# Reading a nanobody interface, mutation by mutation

## The starting design

The starting design is a 118-residue nanobody directed at a Rieske domain-containing protein from Bergeyella cardium. Every structure and binding effect described here is computed, and none is measured.

Target sequence: MSCFPKQYINFNLDLNFPSYNSLQHAGNWLYIDIDGSGTKGVIIYNKGTEFKIYDRNAPHLCPDENTTLEVIRDSSGFNKIHCKKDNSEWLLETGEPLKNTQVPPKTYRYTFENNILTVYN

Starting nanobody: QVQLVESGGGLVQPGGSLRLSCAASGFTFSKLELNWYRQVPGQGLEWVTSISKSGDTFYADSVKGRFTVSRDNPKSTVSLQMNSLKPEDTGVYYCMALTYDGAIKEHWGQGTQVTVSS

Folding the sequences together gives this model.
Amino acid sequence: MSCFPKQYINFNLDLNFPSYNSLQHAGNWLYIDIDGSGTKGVIIYNKGTEFKIYDRNAPHLCPDENTTLEVIRDSSGFNKIHCKKDNSEWLLETGEPLKNTQVPPKTYRYTFENNILTVYN
Amino acid sequence: QVQLVESGGGLVQPGGSLRLSCAASGFTFSKLELNWYRQVPGQGLEWVTSISKSGDTFYADSVKGRFTVSRDNPKSTVSLQMNSLKPEDTGVYYCMALTYDGAIKEHWGQGTQVTVSS
Repeated sequence: MSCFPKQYINFNLDLNFPSYNSLQHAGNWLYIDIDGSGTKGVIIYNKGTEFKIYDRNAPHLCPDENTTLEVIRDSSGFNKIHCKKDNSEWLLETGEPLKNTQVPPKTYRYTFENNILTVYN
Repeated sequence: QVQLVESGGGLVQPGGSLRLSCAASGFTFSKLELNWYRQVPGQGLEWVTSISKSGDTFYADSVKGRFTVSRDNPKSTVSLQMNSLKPEDTGVYYCMALTYDGAIKEHWGQGTQVTVSS
């Protein structure tokens, strides 16, 4: 998408700190919006075997106040990423598009050592 | 936006004391989780202490028993009382506030220099 923001991604989280602690446990996610986390921040999800780090900008839409991605839980108990602008959805577990989009959310690389999560692009 | 201003740094001899202060504005102070970090020369940024919204305190092992964090919600300030200072405590001390309003955001002050030297 030509209007997708150019992102600089470079930040660290120490998961021993109270505000970040829940990311140590599989199944948990947090929204992080700090210096180096991009224009709308990221979703960080602990998948158990790895982390998934999704840009909160909808990948197929020009940014506005309604294009910030969020996690929702459907009636069957599955976690999805959702954009309220057009009701597009993705599977939280993998980033697979599920509804109203064919483009997965942008993801970022990371290292995880000594309980410090470093996220970069 | 949250703004943080640190003060109270200076030059002190080993064994001495300093009290740092951080004035916060631009957010409801009682909703802030507040933290002190320091940048020690030749080392990375180091967490020093935290105080939760409810006043629970947490300390790095290197400062336990010597440093005391406190908050004064009516004055919108967090303070760090530093006793029994050592040369290893030399560094730039930063106040950092965490807000959670849809996402965790960090807000940093500009820092205040603490120098422990004879």

Numbering runs sequentially along each chain, without an antibody scheme. The binder's CDR3 lies along a target strand, where Ile104 makes backbone hydrogen bonds with the target's Tyr31 and Asp33 and nestles among its Ser19, Tyr20, Leu30 and Ile32. Alongside, Ala103 rests on target Tyr31, Lys105 forms a salt bridge with target Asp33, and Glu106 meets target Ile34 and hydrogen-bonds to target Tyr20. In CDR1, the binder's Glu33 hydrogen-bonds to Ser19 in a short target helix, while framework Trp47 leans on target Phe17.

Each mutant is made from, and compared with, the best design so far, called the template.

## Tyr100Leu

The binder's Tyr100, in CDR3, only grazes target Tyr31. What happens when leucine replaces its ring?

Result: Predicted binding is weaker. The mutant cannot be placed reliably on the target. So light a contact explains little, though the ring may help shape the loop.

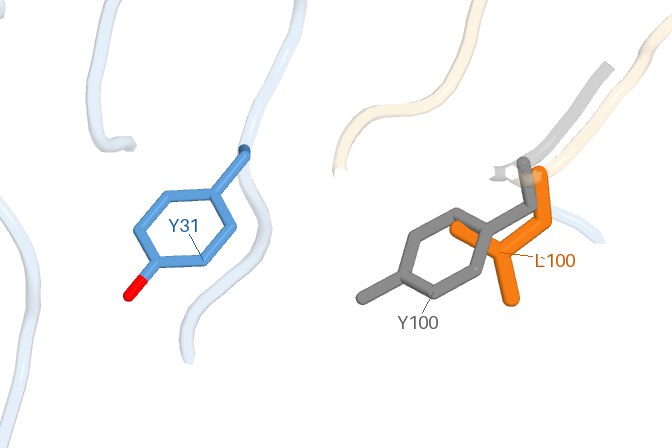
Tyr100Leu near target Tyr31, with the old side chain gray, the new one orange and target residues blue. Here and below, any dashes link polar atoms that lie close in one sampled model; the text follows the consensus of the predictions, so the two can differ.

## Ala103Leu

Ala103 in CDR3 sets its methyl group against target Tyr31. How does a larger hydrophobic side chain fare?

Result: The mutation is disfavored by the calculation. No dependable pose emerges, perhaps because leucine needs more room than there is beside the paired backbones.

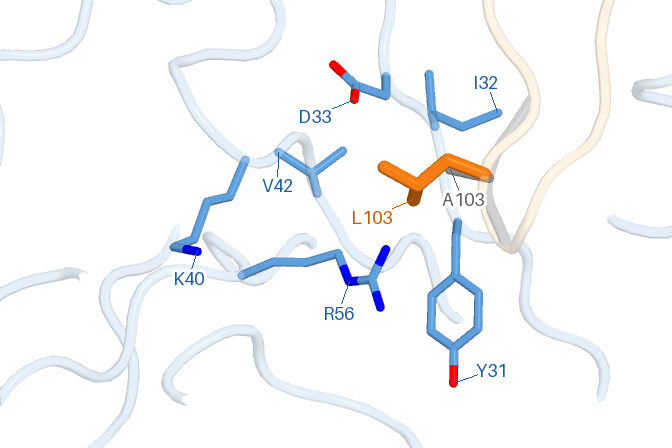
Ala103Leu laid onto the template's pose, with target Tyr31, Ile32, Asp33 and Arg56 among the residues drawn.

## Glu106Gln

Glu106 in CDR3 touches target Ile34 and hydrogen-bonds to target Tyr20. What does removing its charge do?

Result: Predicted binding is about the same, and the template stays. Glutamine keeps the shape and can still hydrogen-bond, but the pose is uncertain, so we cannot say which contacts survive.

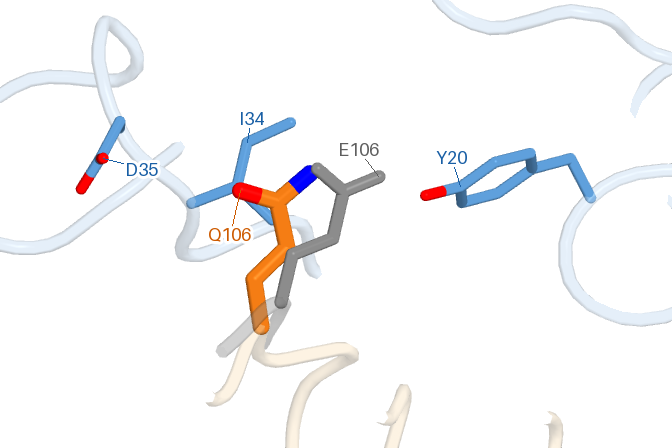
Glu106Gln beside target Tyr20, Ile34 and Asp35.

## Thr99Val

Thr99 in CDR3 has no consistent contact with the target. Does exchanging its hydroxyl for a methyl matter?

Result: The modelled interaction gets stronger, and this mutant becomes the template. Valine makes no lasting contact either, so the interface offers no explanation. It might steady the loop from within.

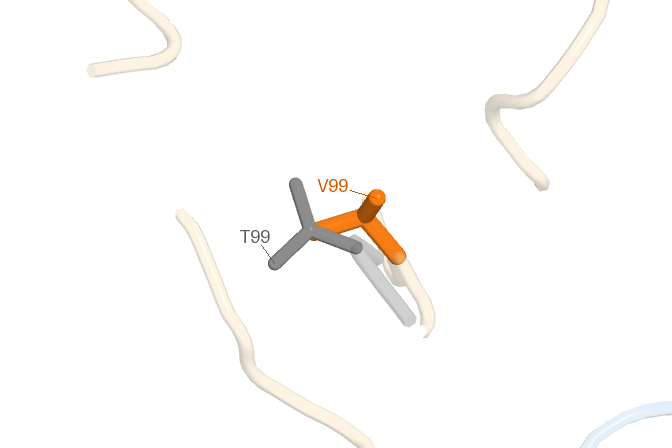
Thr99Val, with no target residue close enough to be drawn.

## Gly102Asp

Gly102 in CDR3 brushes the target's Tyr31 and Arg56. What follows from placing a carboxylate near that arginine?

Result: The mutation is computed to be strongly unfavorable. The binder finds no convincing pose. Glycine permits backbone angles that other residues resist, and the loop may depend on them.

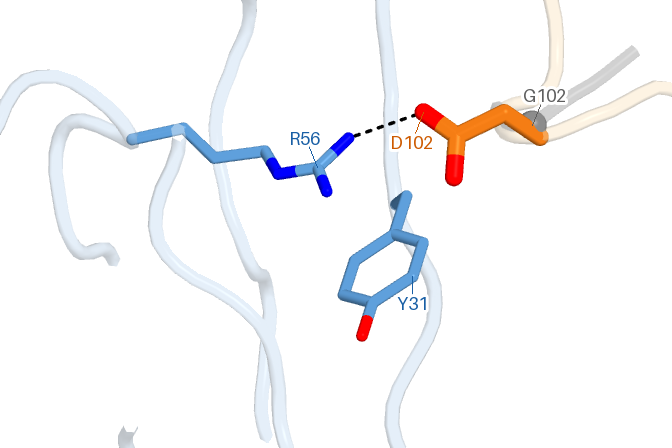
Gly102Asp near target Tyr31 and Arg56.

## Phe58Asp

Phe58 in CDR2 lies against target Pro18. What if a short, charged side chain takes its place?

Result: The calculation favors the mutation, and Asp58 joins Val99 in the template. The aspartate has no persistent target contact, but the binder's Leu98 now reaches target Phe17. Removing the ring may let the binder settle differently.

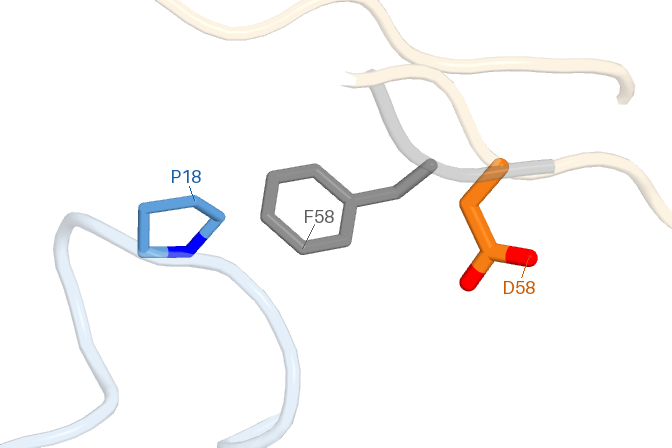
Phe58Asp near target Pro18.

## Ser50Asn

Ser50 in CDR2 makes only glancing contact with target Phe17. How does a somewhat larger polar residue do?

Result: Predicted binding is much stronger, so Asn50 is carried forward too. It lightly touches target Phe17 and Pro18, and the binder's Glu33 now fits against target Ser19. Asparagine's own contacts seem too slight to explain the gain, which may come from better seating of its neighbors.

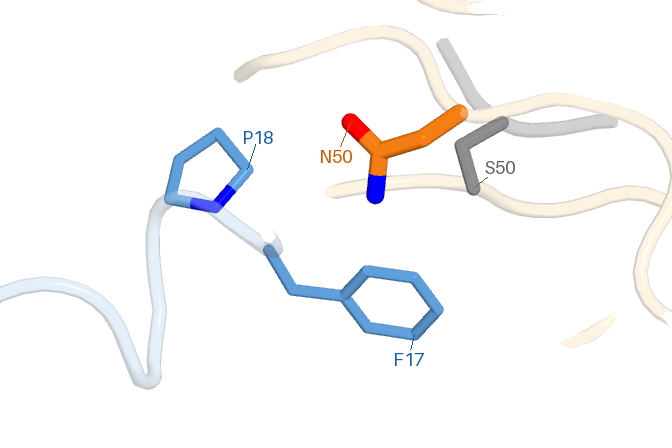
Ser50Asn beside target Phe17 and Pro18.

## Ser52Tyr

Ser52 in CDR2 sits against target Pro18. Aromatic rings often stack on proline, so what does tyrosine do here?

Result: The modelled interaction gets much weaker. The mutant has no trustworthy pose. A space that suits serine is probably too tight for the ring.

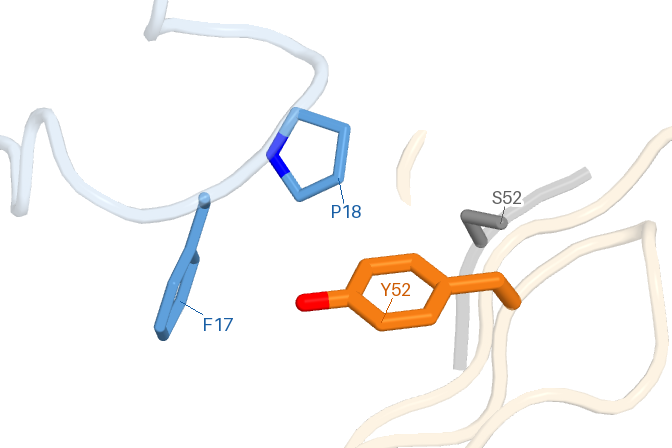
Ser52Tyr beside target Phe17 and Pro18.

## Ala103Gly

We return to the binder's Ala103, resting on target Tyr31. What happens without its methyl group?

Result: The calculation strongly disfavors the mutation. Again the binder's placement is uncertain. Glycine gives up the packing surface and probably loosens the backbone next to Ile104. With leucine also disfavored, the position seems to call for a small side chain.

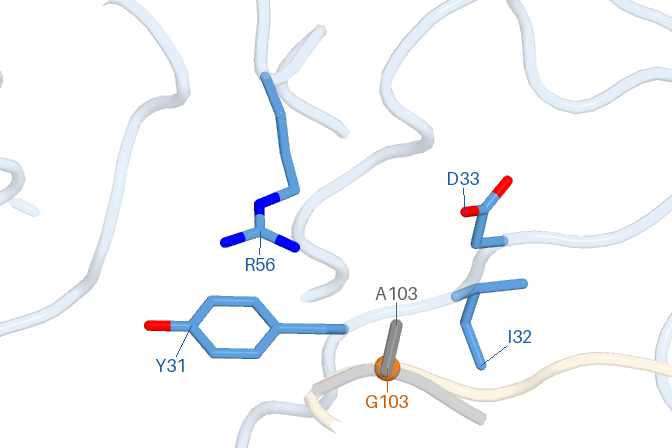
Ala103Gly laid onto the template's pose, with target Tyr31, Ile32, Asp33 and Arg56.

## Gly102Ala

The binder's Gly102 still skims target Tyr31 and Arg56. What is the effect of adding just a methyl?

Result: Predicted binding is weaker. Alanine keeps those faint contacts, while the binder's Glu106 comes close to target Asp35, pairing like charges. Even a small side chain may shift the loop.

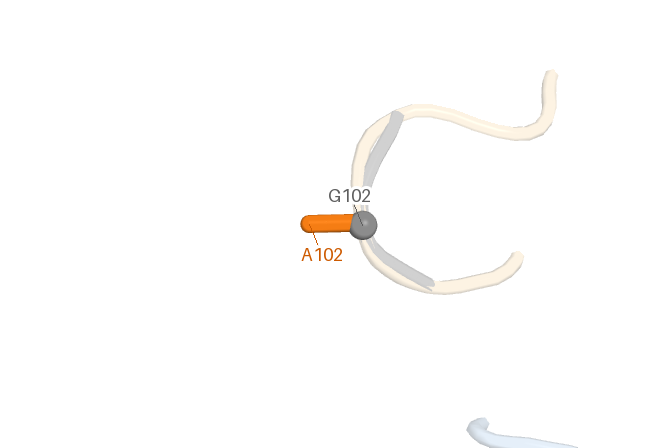
Gly102Ala, with no target residue close enough to be drawn.

## Lys105Phe

In this template, Lys105 of CDR3 lies against target Asp33, though the starting salt bridge is no longer seen. How does phenylalanine compare?

Result: The mutation is computed to be unfavorable. The ring also rests on Asp33, but a nonpolar group is probably a poorer neighbor for a carboxylate than a positive charge is.

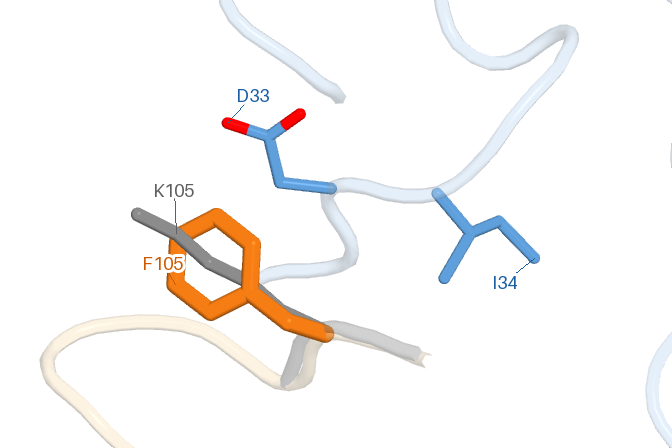
Lys105Phe beside target Asp33 and Ile34.

## Ser52Arg

Back at the binder's Ser52, next to target Pro18, what does a long, flexible, charged side chain do?

Result: Predicted binding is much weaker. Arginine keeps the Pro18 contact, and the binder's Tyr37 and Glu106 gain contacts with target Phe17 and Tyr20, respectively. However, the binder's Glu33 loses its packing and its hydrogen bond to the backbone at target Ser19, and the binder's Asn35 leaves Phe17. As with tyrosine, bulk seems to unseat this patch.

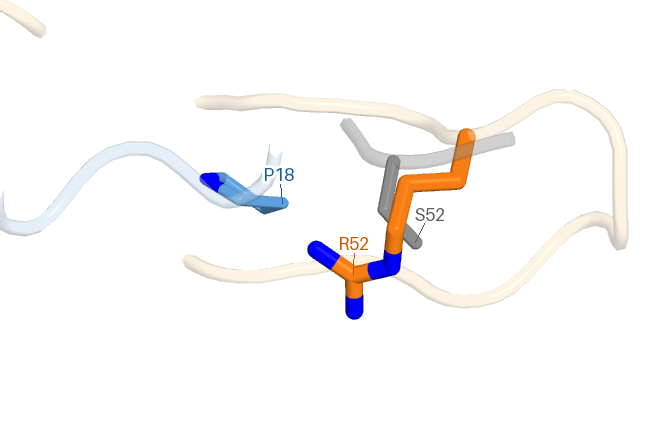
Ser52Arg beside target Pro18.

## Asn35Tyr

The binder's Asn35, in CDR1, contacts target Phe17. What comes of offering that ring an aromatic partner?

Result: The mutation is strongly disfavored by the calculation. Tyrosine does meet Phe17, but the binder's Ser52 loses target Pro18 and its Leu98 loses target Ser19. The larger side chain probably props the surfaces apart.

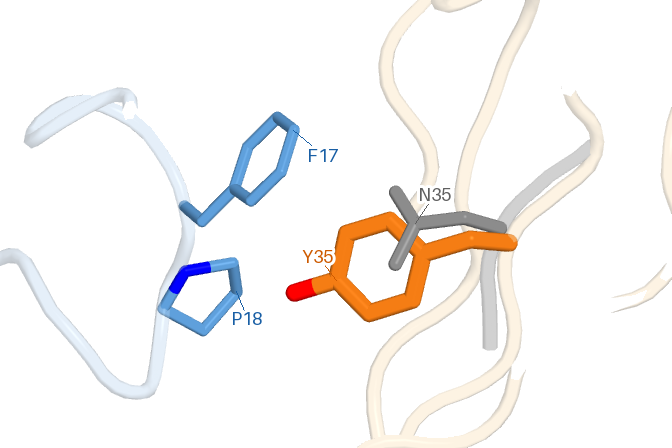
Asn35Tyr beside target Phe17 and Pro18.

## Glu33Arg

The binder's Glu33 fits against target Pro18 and Ser19, hydrogen-bonding to the serine's side chain and backbone. What does reversing its charge do?

Result: The modelled interaction becomes far weaker. No reliable pose is found. Arginine's side chain donates hydrogen bonds where glutamate accepts them, so it probably cannot take over that role.

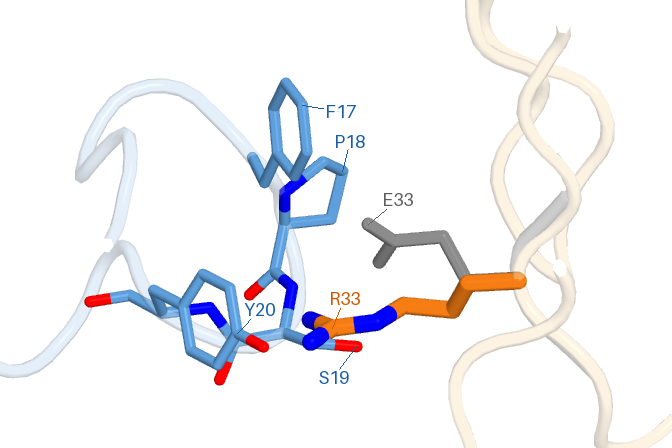
Glu33Arg laid onto the template's pose, with target Phe17, Pro18, Ser19 and Tyr20.

## Glu33Ile

The same binder glutamate provides both packing and hydrogen bonds at target Pro18 and Ser19. How does a purely hydrophobic replacement fare?

Result: This mutation is computed to be highly unfavorable, and the pose is again unresolved. Neither isoleucine nor arginine offers a side-chain acceptor, which suggests that the bonds to Ser19 are what matter.

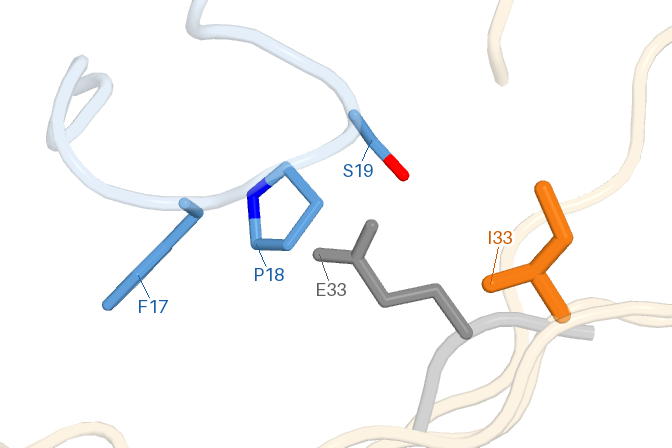
Glu33Ile beside target Phe17, Pro18 and Ser19.

## Ile104Val

Ile104 in CDR3 contacts target Ser19, Tyr20, Leu30 and Ile32, and pairs its backbone with target Tyr31 and Asp33. What if it is one carbon shorter?

Result: Predicted binding is essentially unchanged, and the template keeps isoleucine. Valine gives up Ser19 and Leu30 but retains Tyr20, Ile32 and the backbone bonds. Both residues are beta-branched and suit a strand, which may matter more than reach.

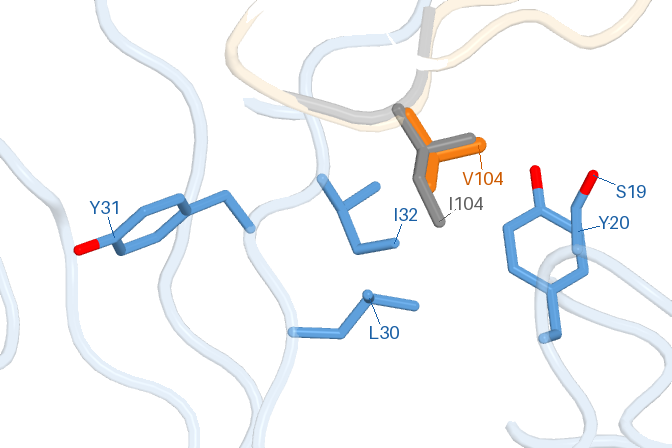
Ile104Val among target Ser19, Tyr20, Leu30, Tyr31 and Ile32.

## Gly102Asp in the current template

The binder's Gly102 remains at the fringe of target Tyr31 and Arg56. How does aspartate fare now that Asp58 and Asn50 are present?

Result: Once more, predicted binding is much weaker. This time there is a pose, but aspartate only grazes those residues and forms no salt bridge with Arg56. Together with alanine, this points to a loop that prefers glycine.

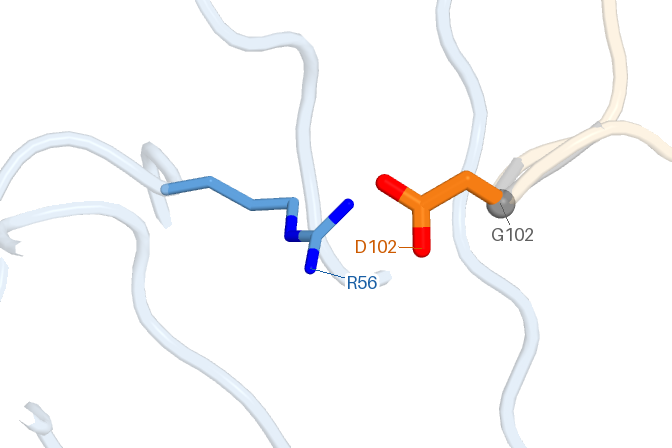
Gly102Asp near target Arg56.

## Leu98Asn

Leu98 in CDR3 now rests against target Ser19 and Tyr20. What does a polar side chain of similar size do?

Result: The calculation disfavors it by a wide margin. Asparagine keeps Ser19 and hydrogen-bonds to Tyr20, but no longer packs against that tyrosine, and the binder's Asn35 loses target Phe17. The new bond apparently cannot repay the lost hydrophobic contact.

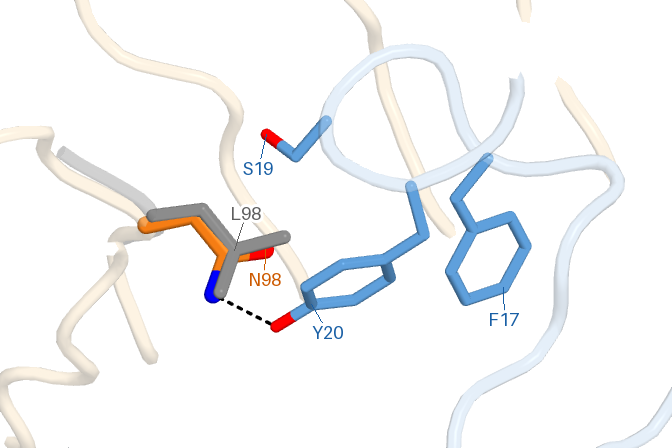
Leu98Asn beside target Phe17, Ser19 and Tyr20.

## The final design

The best design combines Thr99Val, Phe58Asp and Ser50Asn. Its predicted binding is much stronger than that of the start, and its interface is modelled with confidence.

Final nanobody: QVQLVESGGGLVQPGGSLRLSCAASGFTFSKLELNWYRQVPGQGLEWVTNISKSGDTDYADSVKGRFTVSRDNPKSTVSLQMNSLKPEDTGVYYCMALVYDGAIKEHWGQGTQVTVSS

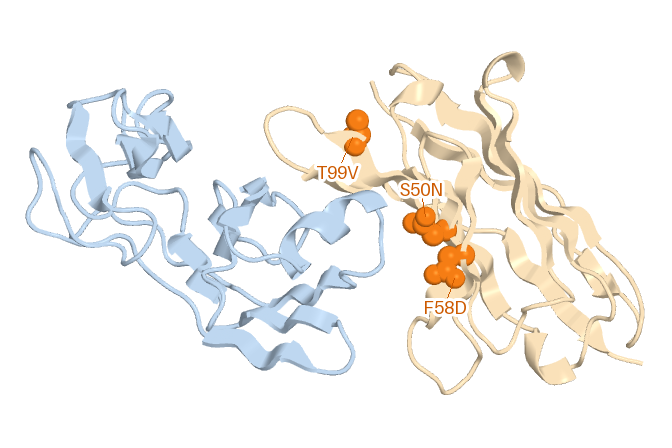
The whole final complex, with the target pale blue, the binder pale orange and the side chains that differ from the start as orange spheres.

## What does this target want from a binder?

Around the target's Phe17 to Tyr20, the predictions favor a close fit. They favor the binder's Glu33 as a hydrogen-bond acceptor for target Ser19, hydrophobic Leu98 against target Tyr20, and compact Asn35 and Ser52 against target Phe17 and Pro18. The binder's Trp47 also contacts Phe17, though it is untested.

Along the target's Leu30 to Ile34, they favor a CDR3 that pairs backbone to backbone, with glycine at binder position 102, alanine at 103, isoleucine or valine at 104 and lysine at 105. Glutamate and glutamine fare alike at 106, although the glutamine pose is uncertain. Just outside the main contacts, the calculation prefers the binder's Asn50, Asp58 and Val99, probably for indirect reasons, and tyrosine over leucine at 100.

The changes to avoid in the binder, by these predictions, are bulk at 35, 52 or 103, glycine at 103, a side chain at 102, a polar replacement at 98, and loss of the charged residues at 33 or 105.